Scientist: The target is the ATP-dependent dethiobiotin synthetase BioD from Afipia carboxidovorans: MSTRLVVSGTDTDVGKTVFSAALAGALDADYWKPVQAGRDDGTDALRVARLSGLPPERILPERYILNTPASPHYAARIDGITIDTNDLTPPPAKDRPLVIEGAGGLMVPINEDTLFIDVFARWKLPLVLCARTTLGTINHSLLSIEAVKRRDIPLVGIAFIGEDYAESERIICKIGGVRHLGRLPPLSPLTPEALRAAFITSFNLSDFTA

The starting design is a 75-residue minibinder: NLSGDEIAPPEERQLYRAVLRSRARYYVEHGVIESPLAERILDKYADVATFKEFEEGAAELQRAARRGRERLRRQ

Structure prediction before any mutation:
């Protein structure tokens, strides 16, 4: 049975894209980032194409590519468009998994009426939450877990990205009542091979297929 | 973090071409871009060498897909 998973974050720039590349590669999945805001340093889809080891046809086109690196509702306004959330339908099921990466953090506005987390709630797909391992992550992670649970979104667990922060990782999972999926360490250099090895070492792939 | 005007390494240029081709194929298969238009866009970017040129090609495909969806809605 093919799994469709959502990857989101406690905030923007927590490492969702590198994590998504690792996960999609390990699952031999398709990848989809429905809304890209900002393109000057490359899209997240291009980065996944470089890092995942997947053939390019697994990297599905975005539904919206917006020029400004800002909240999607504002980036869309600058580009002269309105994001219609009815256009954000996950691709048809195939015989392989799908990894869907959100934009920014959970609560980013897509348009004047809708937060991205509300789109996730409509999809009802299992969600992986990514969190950084820096100061403030306990507060942001616990708030994010509450938001996900309040909307009855299936929560796979939380993946940490960064240096070891064991006590914070522990207490987030204990108080939040969520599974600790693993921690993706900083990688230098960041290569497809190093990323795959780190993911296999740090995560249990069966957590993403159940 | 570069301006995107530099000639990319050969393997990166190959990736750019493969991604553009894959996206064009996706849009044709889903009925939002007609095959002759997709081929014209791919021909325009056949020698894509820089990140900026890649992004221009990707953006042109995306705009063509948006226009295709709007045209179909009006019919």
């Amino acid at each position: 049975m093919s799994t469709r998973l959502v990857v989101s974050g406690t905030d923007t720039d927590v490492g969702k894209t590198v994590f998504s590349a690792a996960l999609a590669g390990a699952l031999d999945a398709d990848y989809w980032k429905p809304v890209q805001a900002g393109r000057d340093d490359g899209t997240d889809a291009l980065r996944v194409a470089r890092l995942s080891g997947l053939p390019p046809e697994r990297i599905l086109p975005e539904r919206y590519i917006l020029n400004t690196p800002a909240s999607p509702h504002y980036a869309a306004r600058i580009d002269g468009i309105t994001i219609d959330t009815n256009d954000l339908t996950p691709p048809p099921a195939k015989d392989r998994p799908l990894v869907i990466e959100g934009a920014g953090g959970l609560m980013v506005p897509i348009n004047e009426d809708t937060l991205f987390i509300d789109v996730f709630a409509r999809w009802k797909l299992p969600l992986v939450l990514c969190a950084r391992t820096t100061l403030g992550t306990i507060n942001h992670s616990l708030l994010s877990i509450e938001a996900v649970k309040r909307r009855d979104i299936p929560l796979v667990g939380i993946a940490f990205i960064g240096e070891d922060y064991a006590e914070s990782e522990r207490i987030i999972c204990k108080i939040g009542g969520v599974r600790h999926l693993g921690r993706l360490p900083p990688l230098s250099p960041l290569t497809p091979e190093a990323l795959r090895a780190a993911f296999i070492t740090s995560f249990n792939l069966s957590d993403f297929t159940a | 973090n570069l301006s995107g005007d530099e000639i990319a390494p050969p393997e990166e240029r190959q990736l750019y071409r493969a991604v553009l081709r894959s996206r064009a194929r996706y849009y044709v298969e889903h009925g939002v871009i007609e095959s002759p238009l997709a081929e014209r866009i791919l021909d325009k970017y056949a020698d894509v060498a820089t990140f900026k040129e890649f992004e221009e090609g990707a953006a042109e495909l995306q705009r063509a897909a948006r226009r295709g969806r709007e045209r179909l809605r009006r019919q």

How does it sit?

Colleague: The structures and binding changes here are all computed, not measured. The binder's first helix runs past target Leu46, Arg50 and Pro56 to the loop holding Pro61 and Glu62. Its third helix meets the target's Arg39 to Gly42 loop, along with Leu46, Arg63 and Ile65.

Scientist: The first round makes R23Y and F51L. In the first helix, Arg23 touches target Pro61 and forms a salt bridge with Glu62. In the third, Phe51 rests on target Asp40, Asp41, Gly42 and Leu46. Would this variant bind less well than the start?

Colleague: No, it is predicted to bind better, and both mutations carry forward. Tyr23 lies along target Ile59 to Glu62 and hydrogen-bonds to Glu62, while Leu51 keeps only target Asp41 and Gly42. A ring with a polar tip may suit the loop around Pro61, but neither mutation can be credited alone.

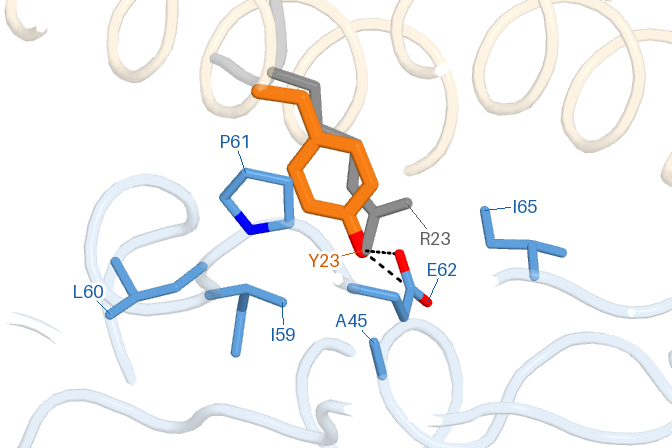
R23Y, with the old side chain gray, the new one orange, and target residues including Pro61 and Glu62 blue. These views use one predicted model apiece and draw its polar contacts as dashes; the text follows the consensus of the predictions, so the two can differ.

Scientist: Next come L15F and R66S. Leu15, in the first helix, sits against target Leu46, Ala49 and Arg50; Arg66, in the third, grazes target Ile81. Would you call the result a stronger or weaker binder?

Colleague: Weaker than the best design so far, by prediction, so both are dropped. Phe15 misses target Leu46, Ser66 just brushes target Arg63, and binder Glu55 loses its salt bridge to target Arg39. The ring may fit that helical surface poorly, though either mutation could be responsible.

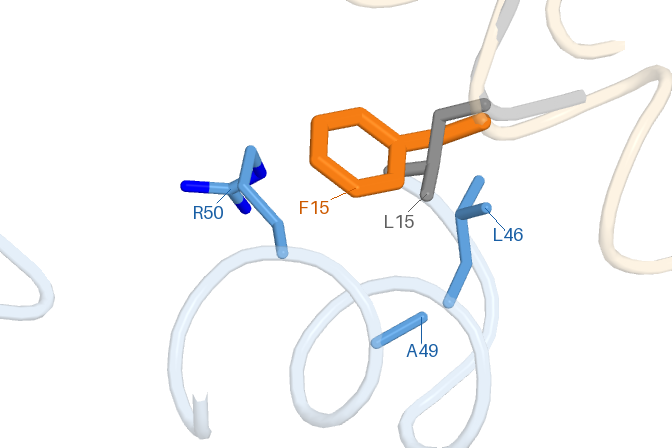
L15F beside target Leu46, Ala49 and Arg50.

Scientist: L15W replaces the same leucine, together with A18V, where the alanine touches target Pro56. Is that favorable or unfavorable for binding?

Colleague: Unfavorable in the model, and neither is kept. Val18 still touches target Pro56, but Trp15 loses target Leu46, and binder Gln62 lets go of target Ile65. This again suggests that leucine fits better than an aromatic ring, although the valine's effect isn't separated out.

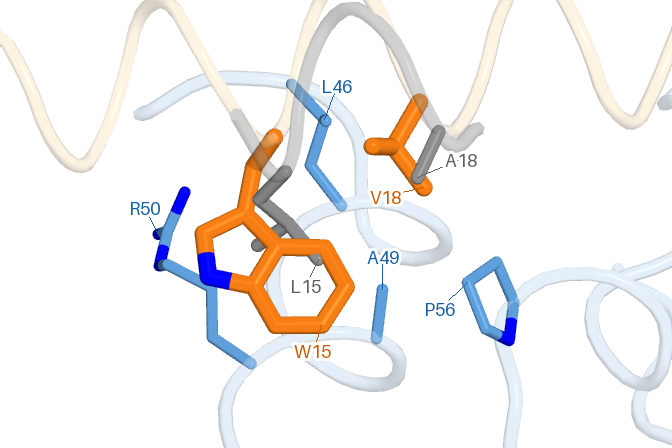
L15W and A18V with target Leu46, Ala49, Arg50 and Pro56.

Scientist: Y26F removes the hydroxyl from a first-helix tyrosine lying on target Leu60 and Pro61. Does this variant bind more tightly than the best design so far?

Colleague: No, predicted binding is essentially unchanged, so tyrosine stays. Phe26 holds both contacts and reaches target Pro91, while binder Gln62 loses a hydrogen bond to the backbone of target Ile65. The ring probably matters more here than the hydroxyl.

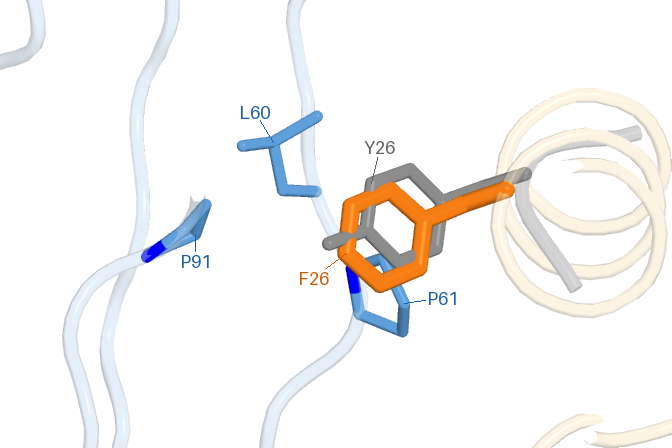
Y26F near target Leu60, Pro61 and Pro91.

Scientist: Glu12, early in the binder's first helix, forms a salt bridge with target Arg50. What does E12Q do to the interaction?

Colleague: Nothing notable; the modelled interaction holds, and glutamate remains. The uncharged Gln12 hardly reaches target Arg50. That bridge may be worth little, as is common when water competes for both charges.

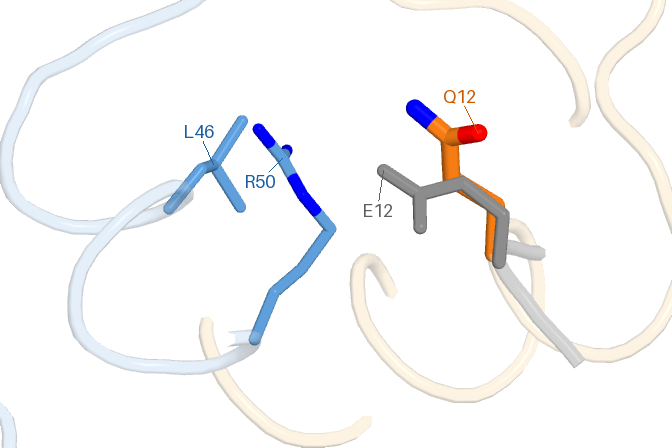
E12Q with target Leu46 and Arg50.

Scientist: Ser22, also in the first helix, hydrogen-bonds to the backbone of target Pro56. What's the binding verdict on S22W?

Colleague: Favorable: stronger binding is predicted, making this the best design so far. Trp22 hydrogen-bonds to the target backbone at Pro56 and Ile59 and lies against Pro56 and Glu57. Other contacts shift too, with binder Ala59 now meeting target Ile65. Tryptophan likely helps by covering more surface while still offering a hydrogen bond donor.

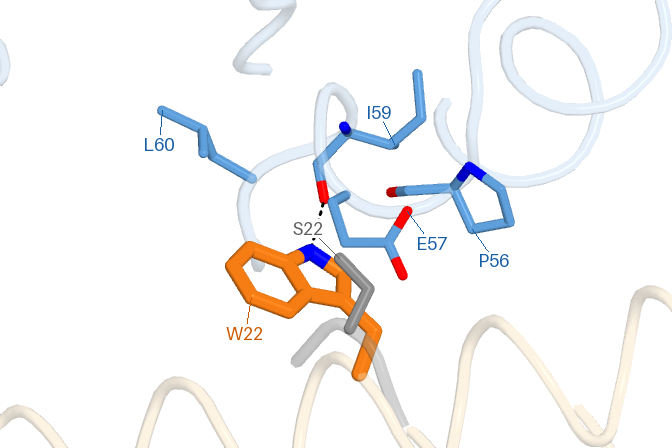
S22W among target Pro56, Glu57, Ile59 and Leu60.

Scientist: L15P puts proline in place of the leucine contacting target Leu46, Ala49 and Arg50. Would it bind less well than the best design so far?

Colleague: Yes, it is expected to bind less well, so leucine stays. Pro15 touches only target Arg50, and binder Glu12 no longer nestles against that arginine. Proline has less reach and lacks the backbone NH that helices use for hydrogen bonding, so it may cost both contact and helix stability.

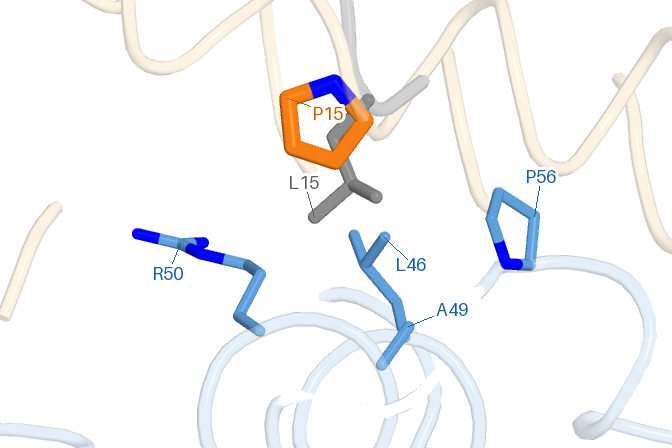
L15P facing target Leu46, Ala49 and Arg50.

Scientist: Binder Tyr23 now covers target Leu60, Pro61 and Glu62, with a hydrogen bond to the glutamate. Would Y23S give a stronger or weaker binder?

Colleague: Far weaker, the prediction says, and it is discarded. Ser23 retains only target Pro61, and neighboring Trp22 loses its hydrogen bond to target Pro56. Serine has a hydroxyl too, but apparently cannot replace the long, flat side chain that spans this loop.

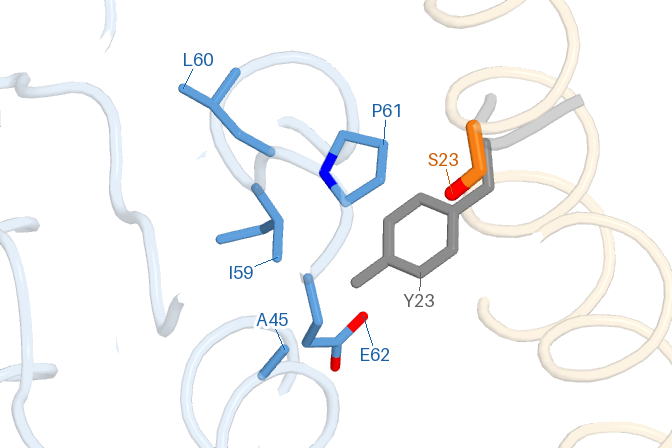
Y23S alongside target Leu60, Pro61 and Glu62.

Scientist: Ala59, in the binder's third helix, touches Ile65 on a target strand. Is A59V favorable or unfavorable?

Colleague: Neither; it looks neutral in the model, so alanine is retained. Val59 meets the same isoleucine and nothing new, so its extra carbons seem to add little.

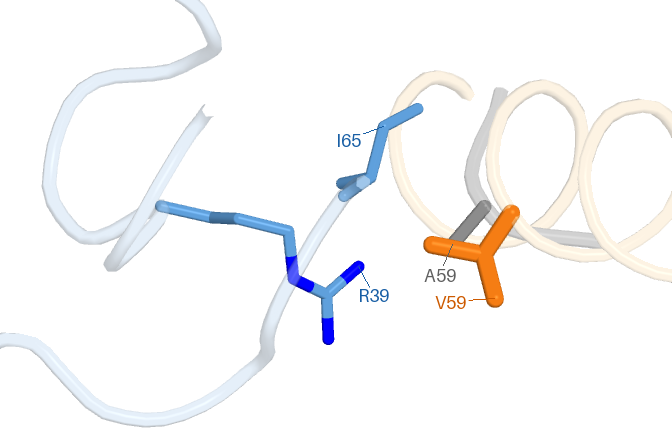
A59V with target Arg39 and Ile65.

Scientist: This round makes E55G in the third helix. Glu55 lies against target Arg39 and Gly42, hydrogen-bonding to Arg39 through its own backbone and also to the backbone of Gly42. Does the variant bind more tightly?

Colleague: Yes, it is computed to bind more tightly and becomes the best design so far. Gly55 only skims target Arg39, but hydrogen bonds involving backbone appear elsewhere: binder Gly4 to target Asp41, binder Lys52 to target Asp40, and binder Gln62 to target Arg63. Binder Tyr27 loses one to target Glu62. Removing bulk and negative charge may let the acidic loop settle against the binder; glycine's own contacts don't explain the gain.

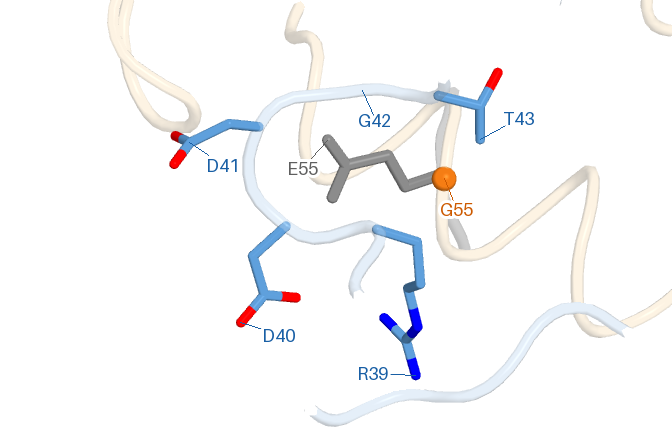
E55G beside the target loop from Arg39 to Thr43.

Scientist: Tyr27, in the first helix, leans on target Pro61. What does Y27E do to the interaction?

Colleague: The predicted interaction holds much as before, and tyrosine stays. Glu27 still touches target Pro61, and binder Tyr26 picks up target Leu60. This contact apparently doesn't require a ring.

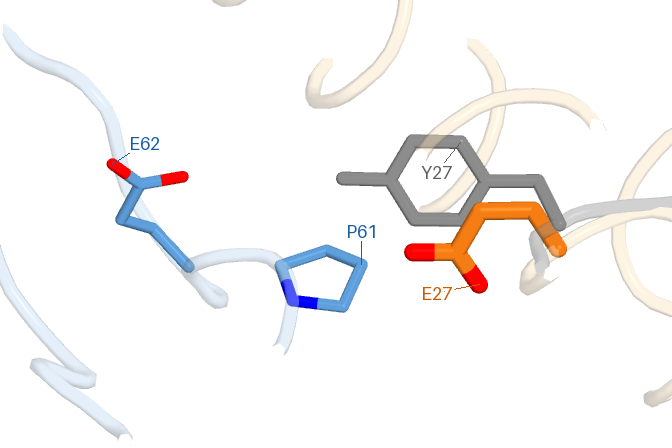
Y27E next to target Pro61 and Glu62.

Scientist: Binder Glu12 and Arg73 form salt bridges with target Arg50 and Asp87, respectively. What's the verdict on E12A with R73M?

Colleague: Indifferent: no real change in computed binding, and neither is adopted. Ala12 and Met73 both lack any lasting contact with the target, which suggests these bridges contribute little.

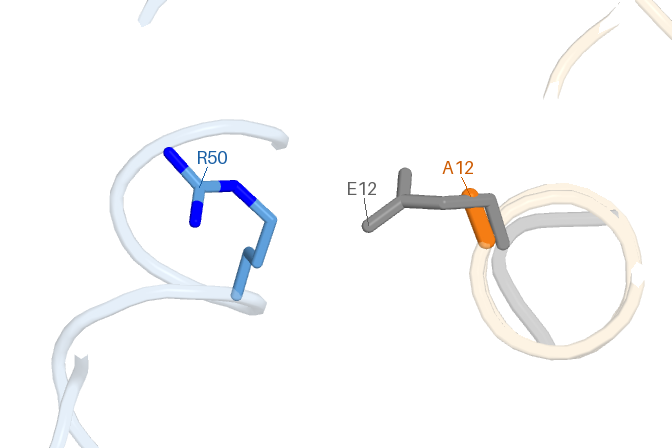
E12A with target Arg50.

Scientist: E12D shortens the glutamate paired with target Arg50 but keeps its charge. Would it bind less well than the best design so far?

Colleague: No, about as well by prediction, so Glu12 remains. Asp12 scarcely meets the arginine, and binder Lys52 loses its backbone hydrogen bond with target Asp40. As with glutamine and alanine, the salt bridge looks dispensable.

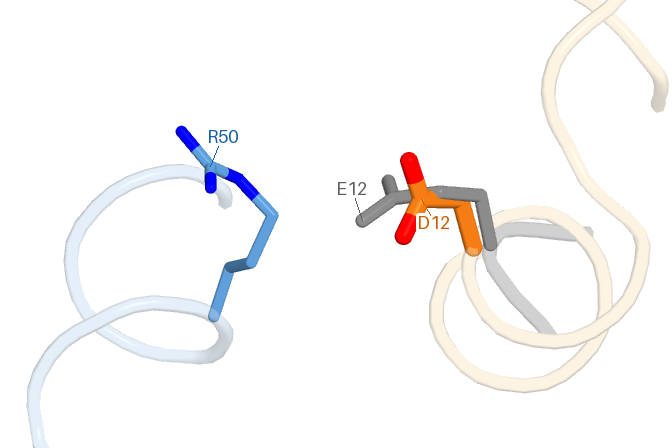
E12D with target Arg50.

Scientist: Leu51, in the third helix, rests on target Asp41 and Gly42. With L51P, would you call the binder stronger or weaker?

Colleague: Neither; modelled binding is comparable, and leucine is kept. Pro51 touches target Asp41 and makes a backbone hydrogen bond with Gly42, while the bond between binder Lys52 and target Asp40 disappears. These may cancel out. Proline is also often tolerated near a helix's start, which could apply here.

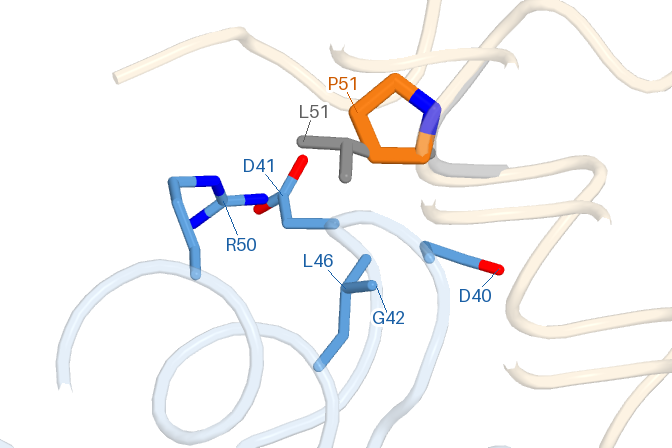
L51P near target Asp40, Asp41 and Gly42.

Scientist: Now take Y16F with A18L in the first helix. Tyr16 contacts target Leu46, and Ala18 just brushes target Pro56. Favorable or unfavorable?

Colleague: The pair is predicted to be neutral and isn't carried forward. Phe16 keeps target Leu46, and Leu18 sits more fully on target Pro56. Neither the hydroxyl nor the added contact seems to matter much, unless their effects offset.

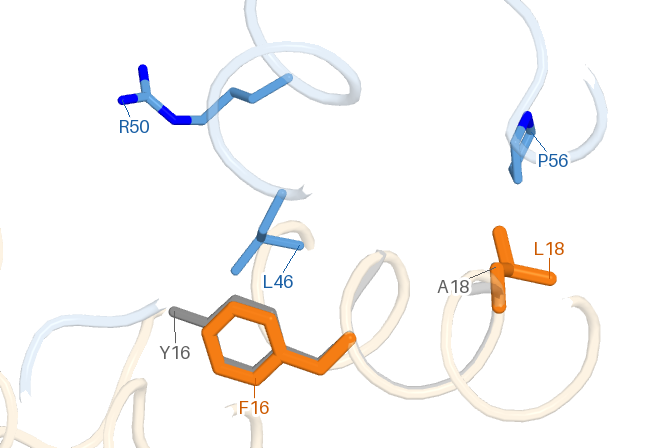
Y16F and A18L with target Leu46, Arg50 and Pro56.

Scientist: Which design comes out best overall?

Colleague: The one carrying S22W, R23Y, F51L and E55G. It is predicted to bind far better than the start, with a confidently modelled interface. Its sequence is: NLSGDEIAPPEERQLYRAVLRWYARYYVEHGVIESPLAERILDKYADVATLKEFGEGAAELQRAARRGRERLRRQ

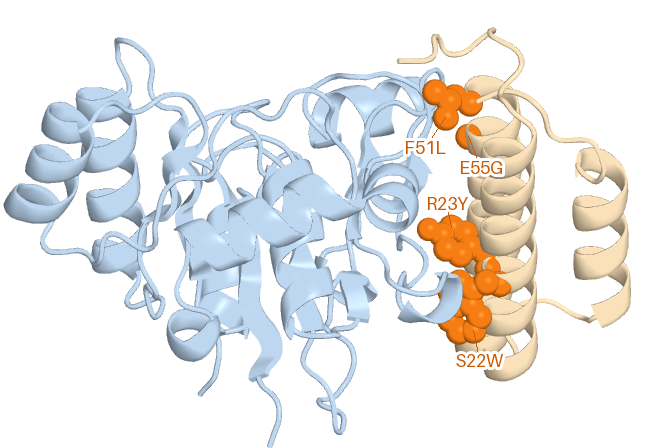
The whole final complex, with the target pale blue, the binder pale orange, and side chains that differ from the start as orange spheres.

Scientist: So what does this target want from a binder?

Colleague: The predictions favor large aromatic side chains that can also hydrogen-bond along the target's Pro56 to Glu62 stretch: tryptophan at binder position 22 and tyrosine at 23. At 15 they favor leucine, which reaches target Leu46, Ala49 and Arg50 together. At 55, facing the acidic loop, they prefer glycine to glutamate. Binder Phe54 on target Leu46 and binder Gln62 along target Arg63 to Ile65 also belong to the modelled interface, though neither is varied.

There appears to be latitude at binder positions 12, 26, 27, 51 and 59, and, judging from paired mutations, at 16, 18 and 73. The predictions argue against shrinking Tyr23 to serine, against proline at 15, and probably against aromatic rings there. Overall, they favor close fit and hydrogen bonds to the target's backbone over the salt bridges to its Arg50 and Asp87.